# Side-chain choices in a minibinder for ClpS

The target is bacterial ClpS, an adapter protein of the ATP-dependent Clp protease. Its site is a mostly helical surface where methionine, phenylalanine and isoleucine side chains lie among acidic and polar ones.

Target sequence: MGASTSTIQKTRVKVKEPKRYKVIMHNDDFTSMEFVIFVLMNIFNKNEMEANDLMMKVHKGGSAIVGTYSYDIAKSKMEKTTALARQEGFPFKVTIEVV

Starting binder sequence: DDDDENEERRQIYVGLLLEFSRQMIALRRRLREAGASGEEAERAMQALIDAFIEANAGALSPEQVALMRPRLDFRLEEYLRRLAQ

Modelled complex:
């Protein structure tokens, strides 16, 4: 009985990285900049400086990527942000896209 | 521990930003309804910013105050730019 060399080609199994999703914030004329900072710090775990920089990118560039996550996390953050925005009366648009 | 205190400090800062947003929106509405001139609107909004920072600076770190002031100043510039349309 030889050593138990697996008849399964273990060294050939390629673990494919899970798909990553970017979360994108979109500028509009009604959502307050302070709300965007609040979301970036509270939901996307940015520090004050990072949140300011990202808010400015959204404002000046029309949109910005604010984080990259697994699907479930990206969707959860998008949905939470959207719900908070609607609660505050803002039309703020957040989308996710595969990287 | 220190992570909990840092998180509490962050929550105070972000809560104040949201509160400012609400106060600014309310002031903009009152100014619009009153037919305020651009000069009246500028003075009122500047007064709001100054009073808000003065009232809340003690709850913030110096770094947070340094970040907050230019943000609120930029918000005033944006508001005035839109009024000039």
């Amino acid at each position: 009985m030889g050593a138990s060399t697996s008849t399964i080609q273990k060294t050939r199994v390629k673990v494919k990285e899970p798909k990553r999703y970017k979360v994108i914030m979109h500028n509009d004329d009604f959502t307050s900049m302070e709300f965007v900072i609040f979301v970036l710090m509270n939901i996307f775990n940015k520090n004050e400086m990072e949140a300011n920089d990202l808010m400015m990118k959204v404002h000046k560039g029309g949109s910005a990527i604010v984080g990259t996550y697994s699907y479930d996390i990206a969707k959860s953050k998008m949905e939470k942000t959207t719900a908070l925005a609607r609660q505050e009366g803002f039309p703020f648009k957040v989308t996710i896209e595969v990287v | 521990d220190d992570d909990d205190e840092n998180e509490e400090r962050r929550q105070i800062y972000v809560g104040l930003l949201l509160e400012f947003s609400r106060q600014m929106i309310a002031l903009r509405r009152r100014l619009r309804e009153a037919g305020a001139s651009g000069e009246e609107a500028e003075r009122a909004m500047q007064a709001l910013i100054d009073a808000f920072i003065e009232a809340n600076a003690g709850a913030l770190s110096p770094e947070q105050v340094a970040l907050m002031r230019p943000r609120l100043d930029f918000r005033l510039e944006e508001y005035l730019r839109r009024l000039a349309q």

The 85-residue binder meets the site with helices 1 and 3. Every structure and outcome here is a computational prediction, not a measurement. Each candidate makes one replacement in the template, the best binder so far, which changes only where stated.

## 1. Val14Trp

Problem: Val14, on helix 1, rests against target Phe38 and Met41. Would you expect Val14Trp to destabilise the complex?

Solution: Yes, the complex is predicted to be less stable. No reliable pose emerges, perhaps because tryptophan is too bulky here.

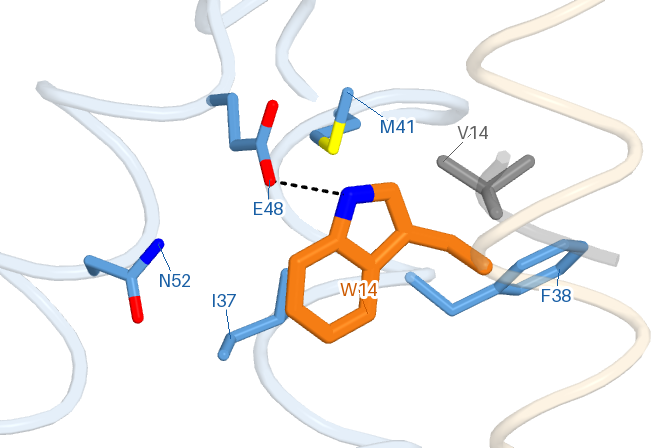
Val14Trp near target Phe38 and Met41, with the old side chain gray, the new one orange and target residues blue. Here and below, any dashes link polar atoms that lie close in one sampled model; the discussion ignores those that don't recur across predictions.

## 2. Arg22Asp

Problem: Arg22, on helix 1, forms a salt bridge with target Glu88. Which binds more strongly, Arg22Asp or the template?

Solution: The template, by a wide predicted margin. The candidate's placement is uncertain; aspartate probably turns attraction to that glutamate into repulsion.

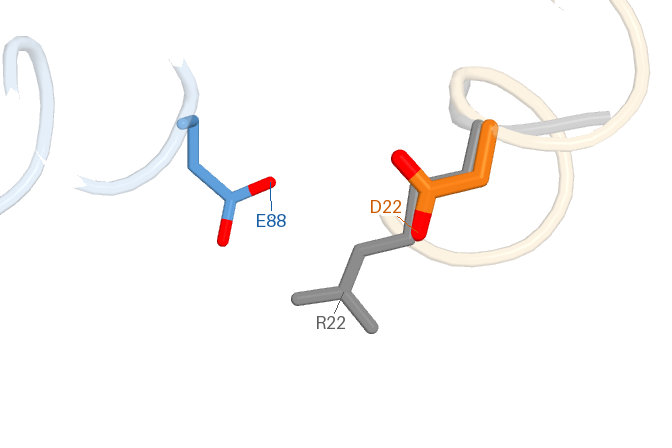
Arg22Asp laid onto the template's pose, beside target Glu88.

## 3. Arg10Asn

Problem: Arg10, on helix 1, touches target Met41 and hydrogen-bonds to the target backbone at Met41 and Lys46. What's the binding verdict on Arg10Asn?

Solution: Unfavorable: much weaker predicted binding, with no dependable pose. Asparagine may be too short to reach those backbone groups.

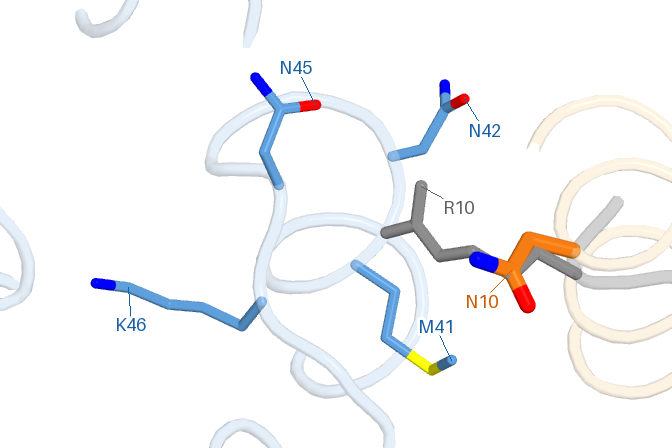
Arg10Asn with target Met41, Asn42, Asn45 and Lys46.

## 4. Arg75His

Problem: Arg75, on helix 3, lies against target Glu34 in a salt bridge. Would you expect Arg75His to destabilise the complex?

Solution: No, the modelled complex is greatly stabilised, and this becomes the template. Histidine still touches that glutamate and hydrogen-bonds to it. Binder Leu18, Ser21 and Arg71 gain contacts with target Phe35, Glu34 and Met55 respectively, while binder Leu18 and Phe20 leave target Glu88 and Glu34. The compact ring may let both helices settle better.

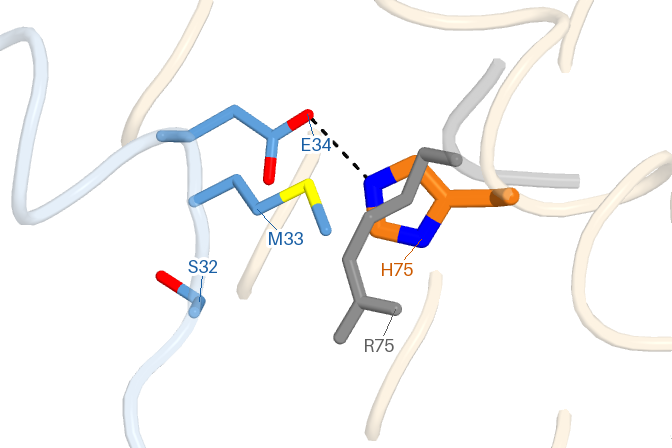
Arg75His with target Ser32, Met33 and Glu34.

## 5. Arg71Lys

Problem: Arg71, on helix 3, stretches across target Met33, Ile37 and Met55. How does Arg71Lys rank against the template?

Solution: The template is predicted to bind more strongly. Lysine keeps only target Ile37, and binder Phe74 loses target Met56. Since the charge is unchanged, reduced packing is the likely cause.

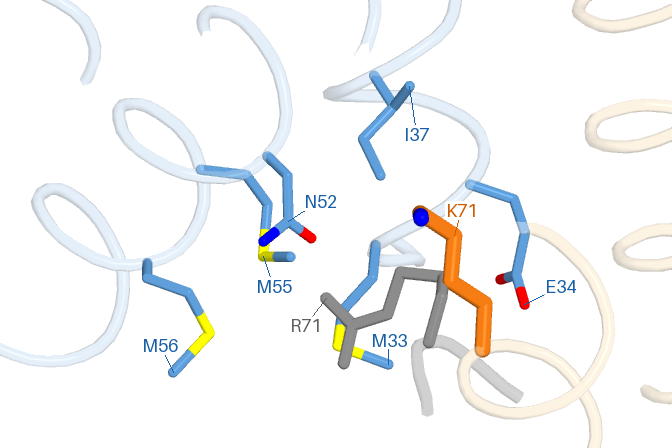
Arg71Lys with target Met33, Ile37, Met55 and Met56.

## 6. Leu17Arg

Problem: Leu17, on helix 1, contacts target Glu34 and Ile37. What's the binding verdict on Leu17Arg?

Solution: Unfavorable: computed binding is far weaker, and no convincing pose appears. Despite the nearby glutamate, burying a long, charged side chain against isoleucine is probably costly.

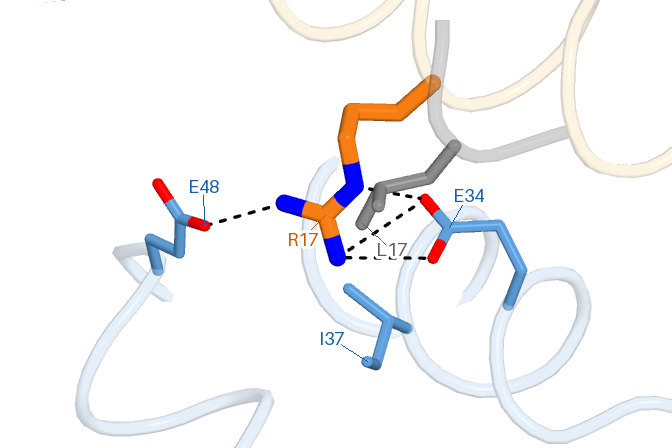
Leu17Arg with target Glu34, Ile37 and Glu48.

## 7. Glu78Tyr

Problem: Glu78, on helix 3, only grazes target His59. Should Glu78Tyr destabilise the complex?

Solution: Yes, predicted stability falls. Tyrosine meets target Met33 and His59, hydrogen-bonding to the latter, but the pose shifts. Among other changes, binder Gln64 loses its hydrogen bond to target Glu48, while binder Arg71 leaves target Met33 and forms a salt bridge with that glutamate. The rearrangement may cost more than the ring gains.

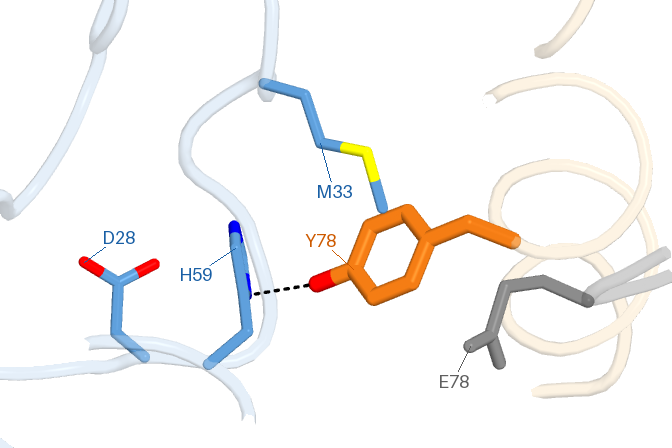
Glu78Tyr with target Asp28, Met33 and His59.

## 8. Leu72Arg

Problem: Leu72, on helix 3, hardly reaches target Glu34. Which binds more strongly, Leu72Arg or the template?

Solution: The template is predicted to be far stronger, and the candidate cannot be placed reliably. So marginal a contact does not explain this; leucine may support the binder's own fold.

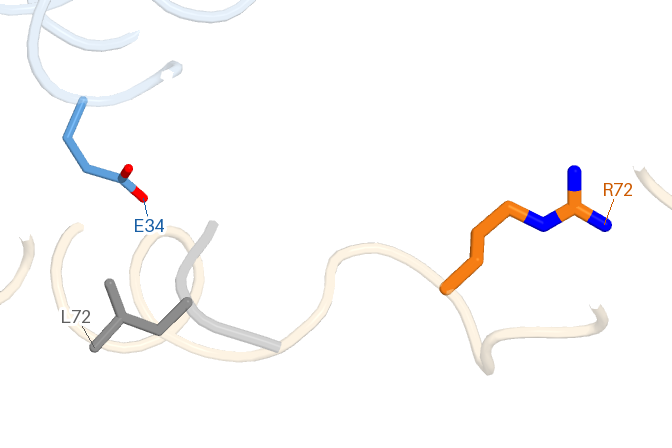
Leu72Arg laid onto the template's pose, beside target Glu34.

## 9. Arg22Tyr

Problem: Binder Arg22 still pairs with the negative charge of target Glu88. What's the verdict on Arg22Tyr?

Solution: Unfavorable: much weaker modelled binding. Tyrosine hydrogen-bonds to the glutamate, and binder Arg10 loses its bond to the backbone of target Met41. As with aspartate, the missing positive charge seems decisive.

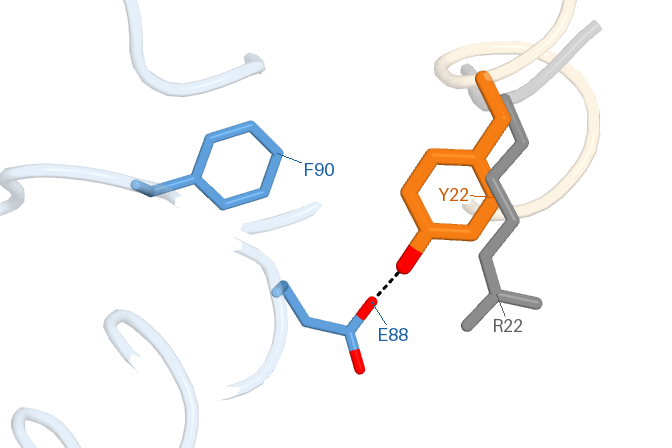
Arg22Tyr with target Glu88 and Phe90.

## 10. Leu18Phe

Problem: Leu18, on helix 1, nestles against target Phe35 and Phe38. Would you expect Leu18Phe to destabilise the complex?

Solution: Yes, the predicted destabilisation is large. Phenylalanine touches both rings, but binder Ser21 loses its hydrogen bond to target Ser32, and binder Arg22 its salt bridge to target Glu88. The extra bulk probably pushes these partners apart.

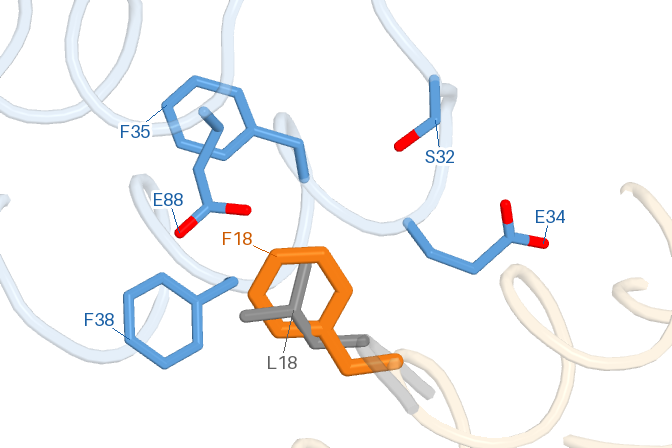
Leu18Phe with target Ser32, Phe35, Phe38 and Glu88.

## 11. Gln11Glu

Problem: Gln11, on helix 1, hydrogen-bonds to target Asn42. How does Gln11Glu rank against the template?

Solution: The template has the stronger computed binding. Glutamate makes no lasting target contact, although binder Leu18 regains target Glu88. Losing the amide's hydrogen-bond donor may be responsible.

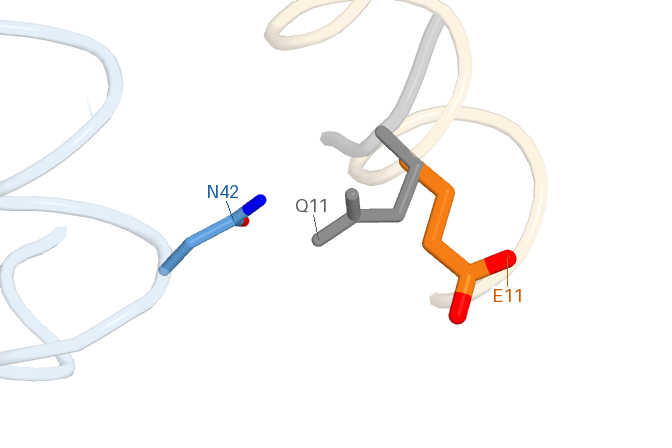
Gln11Glu beside target Asn42.

## 12. Val14Ala

Problem: Binder Val14 sits against target Phe38 and Met41. What's the binding verdict on Val14Ala?

Solution: Favorable: much stronger predicted binding, making this the template. Alanine keeps both contacts. Binder Arg10 trades its backbone hydrogen bonds for packing against target Asn47 and Glu48, and binder Gln11 loses its bond to target Asn42. Together with the tryptophan result, this suggests a tight space suited to a small side chain.

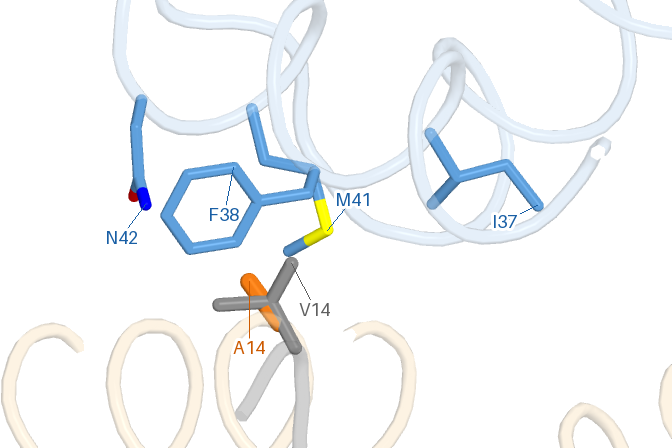
Val14Ala with target Ile37, Phe38, Met41 and Asn42.

## 13. Arg71Ile

Problem: Binder Arg71 now touches target Met33, Ile37 and Met55 and hydrogen-bonds to target Asn52. Would Arg71Ile destabilise the complex?

Solution: No, predicted stability is about the same, and the template stays. Isoleucine contacts target Glu34, Ile37 and Asn52, while binder Leu72 gains target Glu34. Fresh packing, which lysine did not supply, apparently offsets the loss of arginine.

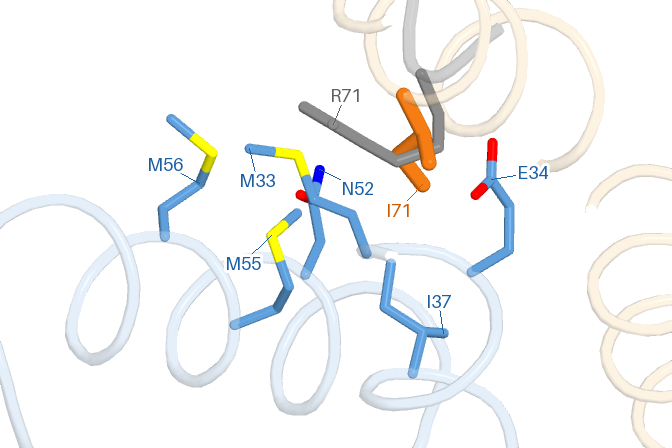
Arg71Ile with target Met33, Glu34, Ile37, Asn52 and Met55.

## 14. Ala14Glu

Problem: Binder Ala14 tucks against target Phe38 and Met41. Which binds more strongly, Ala14Glu or the template?

Solution: The template, by a large computed margin. The candidate finds no clear pose, probably because glutamate brings both bulk and charge into a tight, nonpolar space.

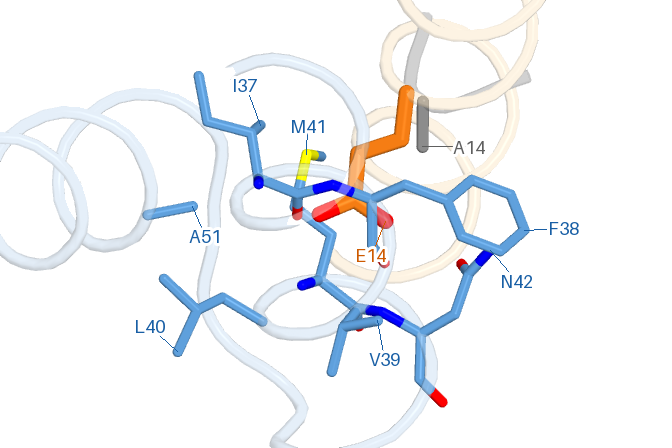
Ala14Glu laid onto the template's pose, near target Ile37, Phe38 and Met41.

## 15. Arg10Asp

Problem: Binder Arg10 now lies along target Met41, Asn47 and Glu48. What's the verdict on Arg10Asp?

Solution: Unfavorable: far weaker predicted binding. Aspartate packs only against target Met41 and sits close to target Glu48, which likely repels it. Binder Leu67 also loses target Met49.

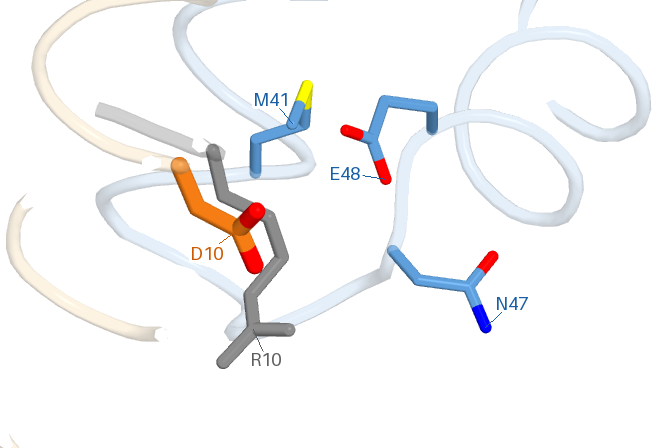
Arg10Asp with target Met41, Asn47 and Glu48.

## 16. Leu17Lys

Problem: Binder Leu17 still rests on target Glu34 and Ile37. Would you expect Leu17Lys to destabilise the complex?

Solution: Yes, modelled stability drops sharply, leaving no trustworthy pose. Like arginine, lysine probably puts a long, charged chain where it is hard to accommodate.

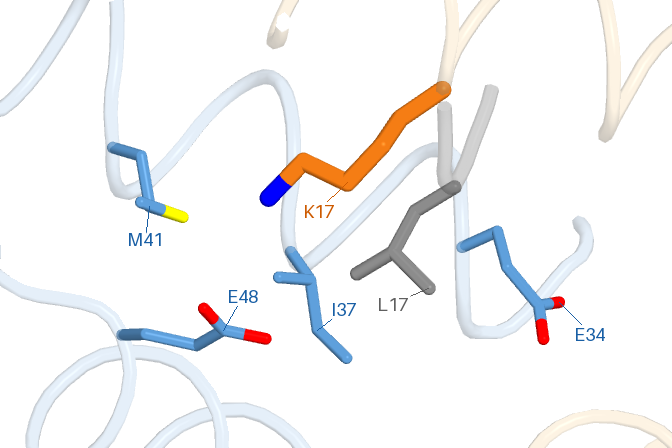
Leu17Lys with target Glu34, Ile37, Met41 and Glu48.

## 17. Arg10Asn

Problem: With Val14Ala in place, binder Arg10 contacts target Met41, Asn47 and Glu48. How does Arg10Asn rank against this template?

Solution: The template is predicted to bind more strongly. Asparagine retains only target Met41. The penalty is milder than for aspartate, plausibly because a neutral amide loses reach without adding repulsion.

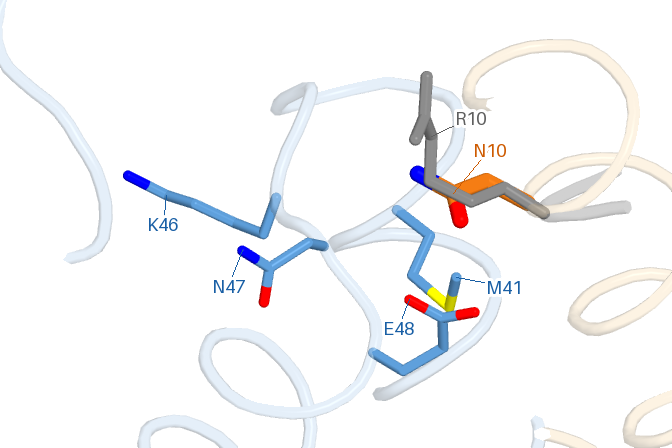
Arg10Asn with target Met41, Lys46, Asn47 and Glu48.

## 18. Leu17His

Problem: Binder Leu17 lies against target Glu34 and Ile37. What's the binding verdict on Leu17His?

Solution: Favorable: stronger predicted binding, so this becomes the template. Histidine keeps both contacts. Binder Arg10 leaves target Asn47 and Glu48 and recovers its backbone hydrogen bonds; binder Leu72 gains target Glu34, and binder Ala14 loses target Phe38. Shorter than lysine or arginine and usually neutral, histidine may suit this partly polar spot without burying a charge.

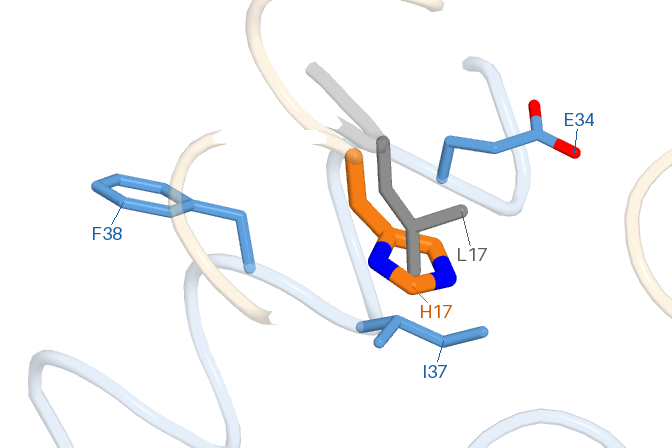
Leu17His with target Glu34, Ile37 and Phe38.

## What the predictions favor

The best design carries Val14Ala/Leu17His/Arg75His. It is predicted to bind far more strongly than the start, with a confidently modelled interface.

Final binder sequence: DDDDENEERRQIYAGLHLEFSRQMIALRRRLREAGASGEEAERAMQALIDAFIEANAGALSPEQVALMRPRLDFHLEEYLRRLAQ

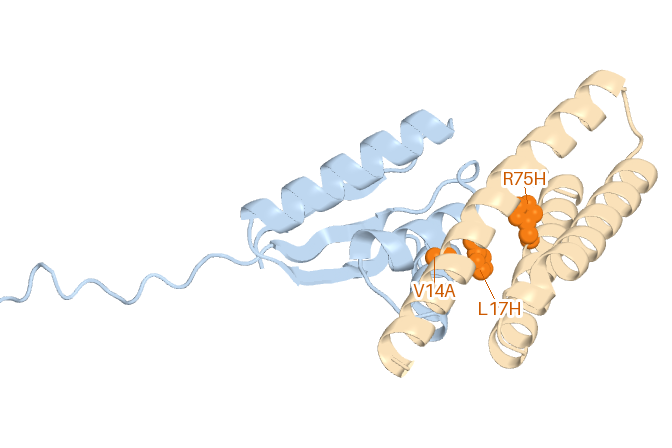
The final complex, with the target pale blue, the binder pale orange and the Val14Ala/Leu17His/Arg75His side chains as orange spheres.

On binder helix 1, the predictions favor arginine at 10 to reach the target backbone and at 22 to pair with target Glu88. Between them, they prefer glutamine to glutamate at 11, a small alanine at 14, histidine at 17 and leucine to phenylalanine at 18.

On helix 3, they favor histidine at 75 against target Glu34, a well-packed arginine or isoleucine at 71, and keeping leucine at 72 and glutamate at 78.

They disfavor added bulk at binder positions 14, 18 and 78, acids at 10, 11, 14 and 22, and long positive side chains at 17 and 72, even with a target glutamate nearby.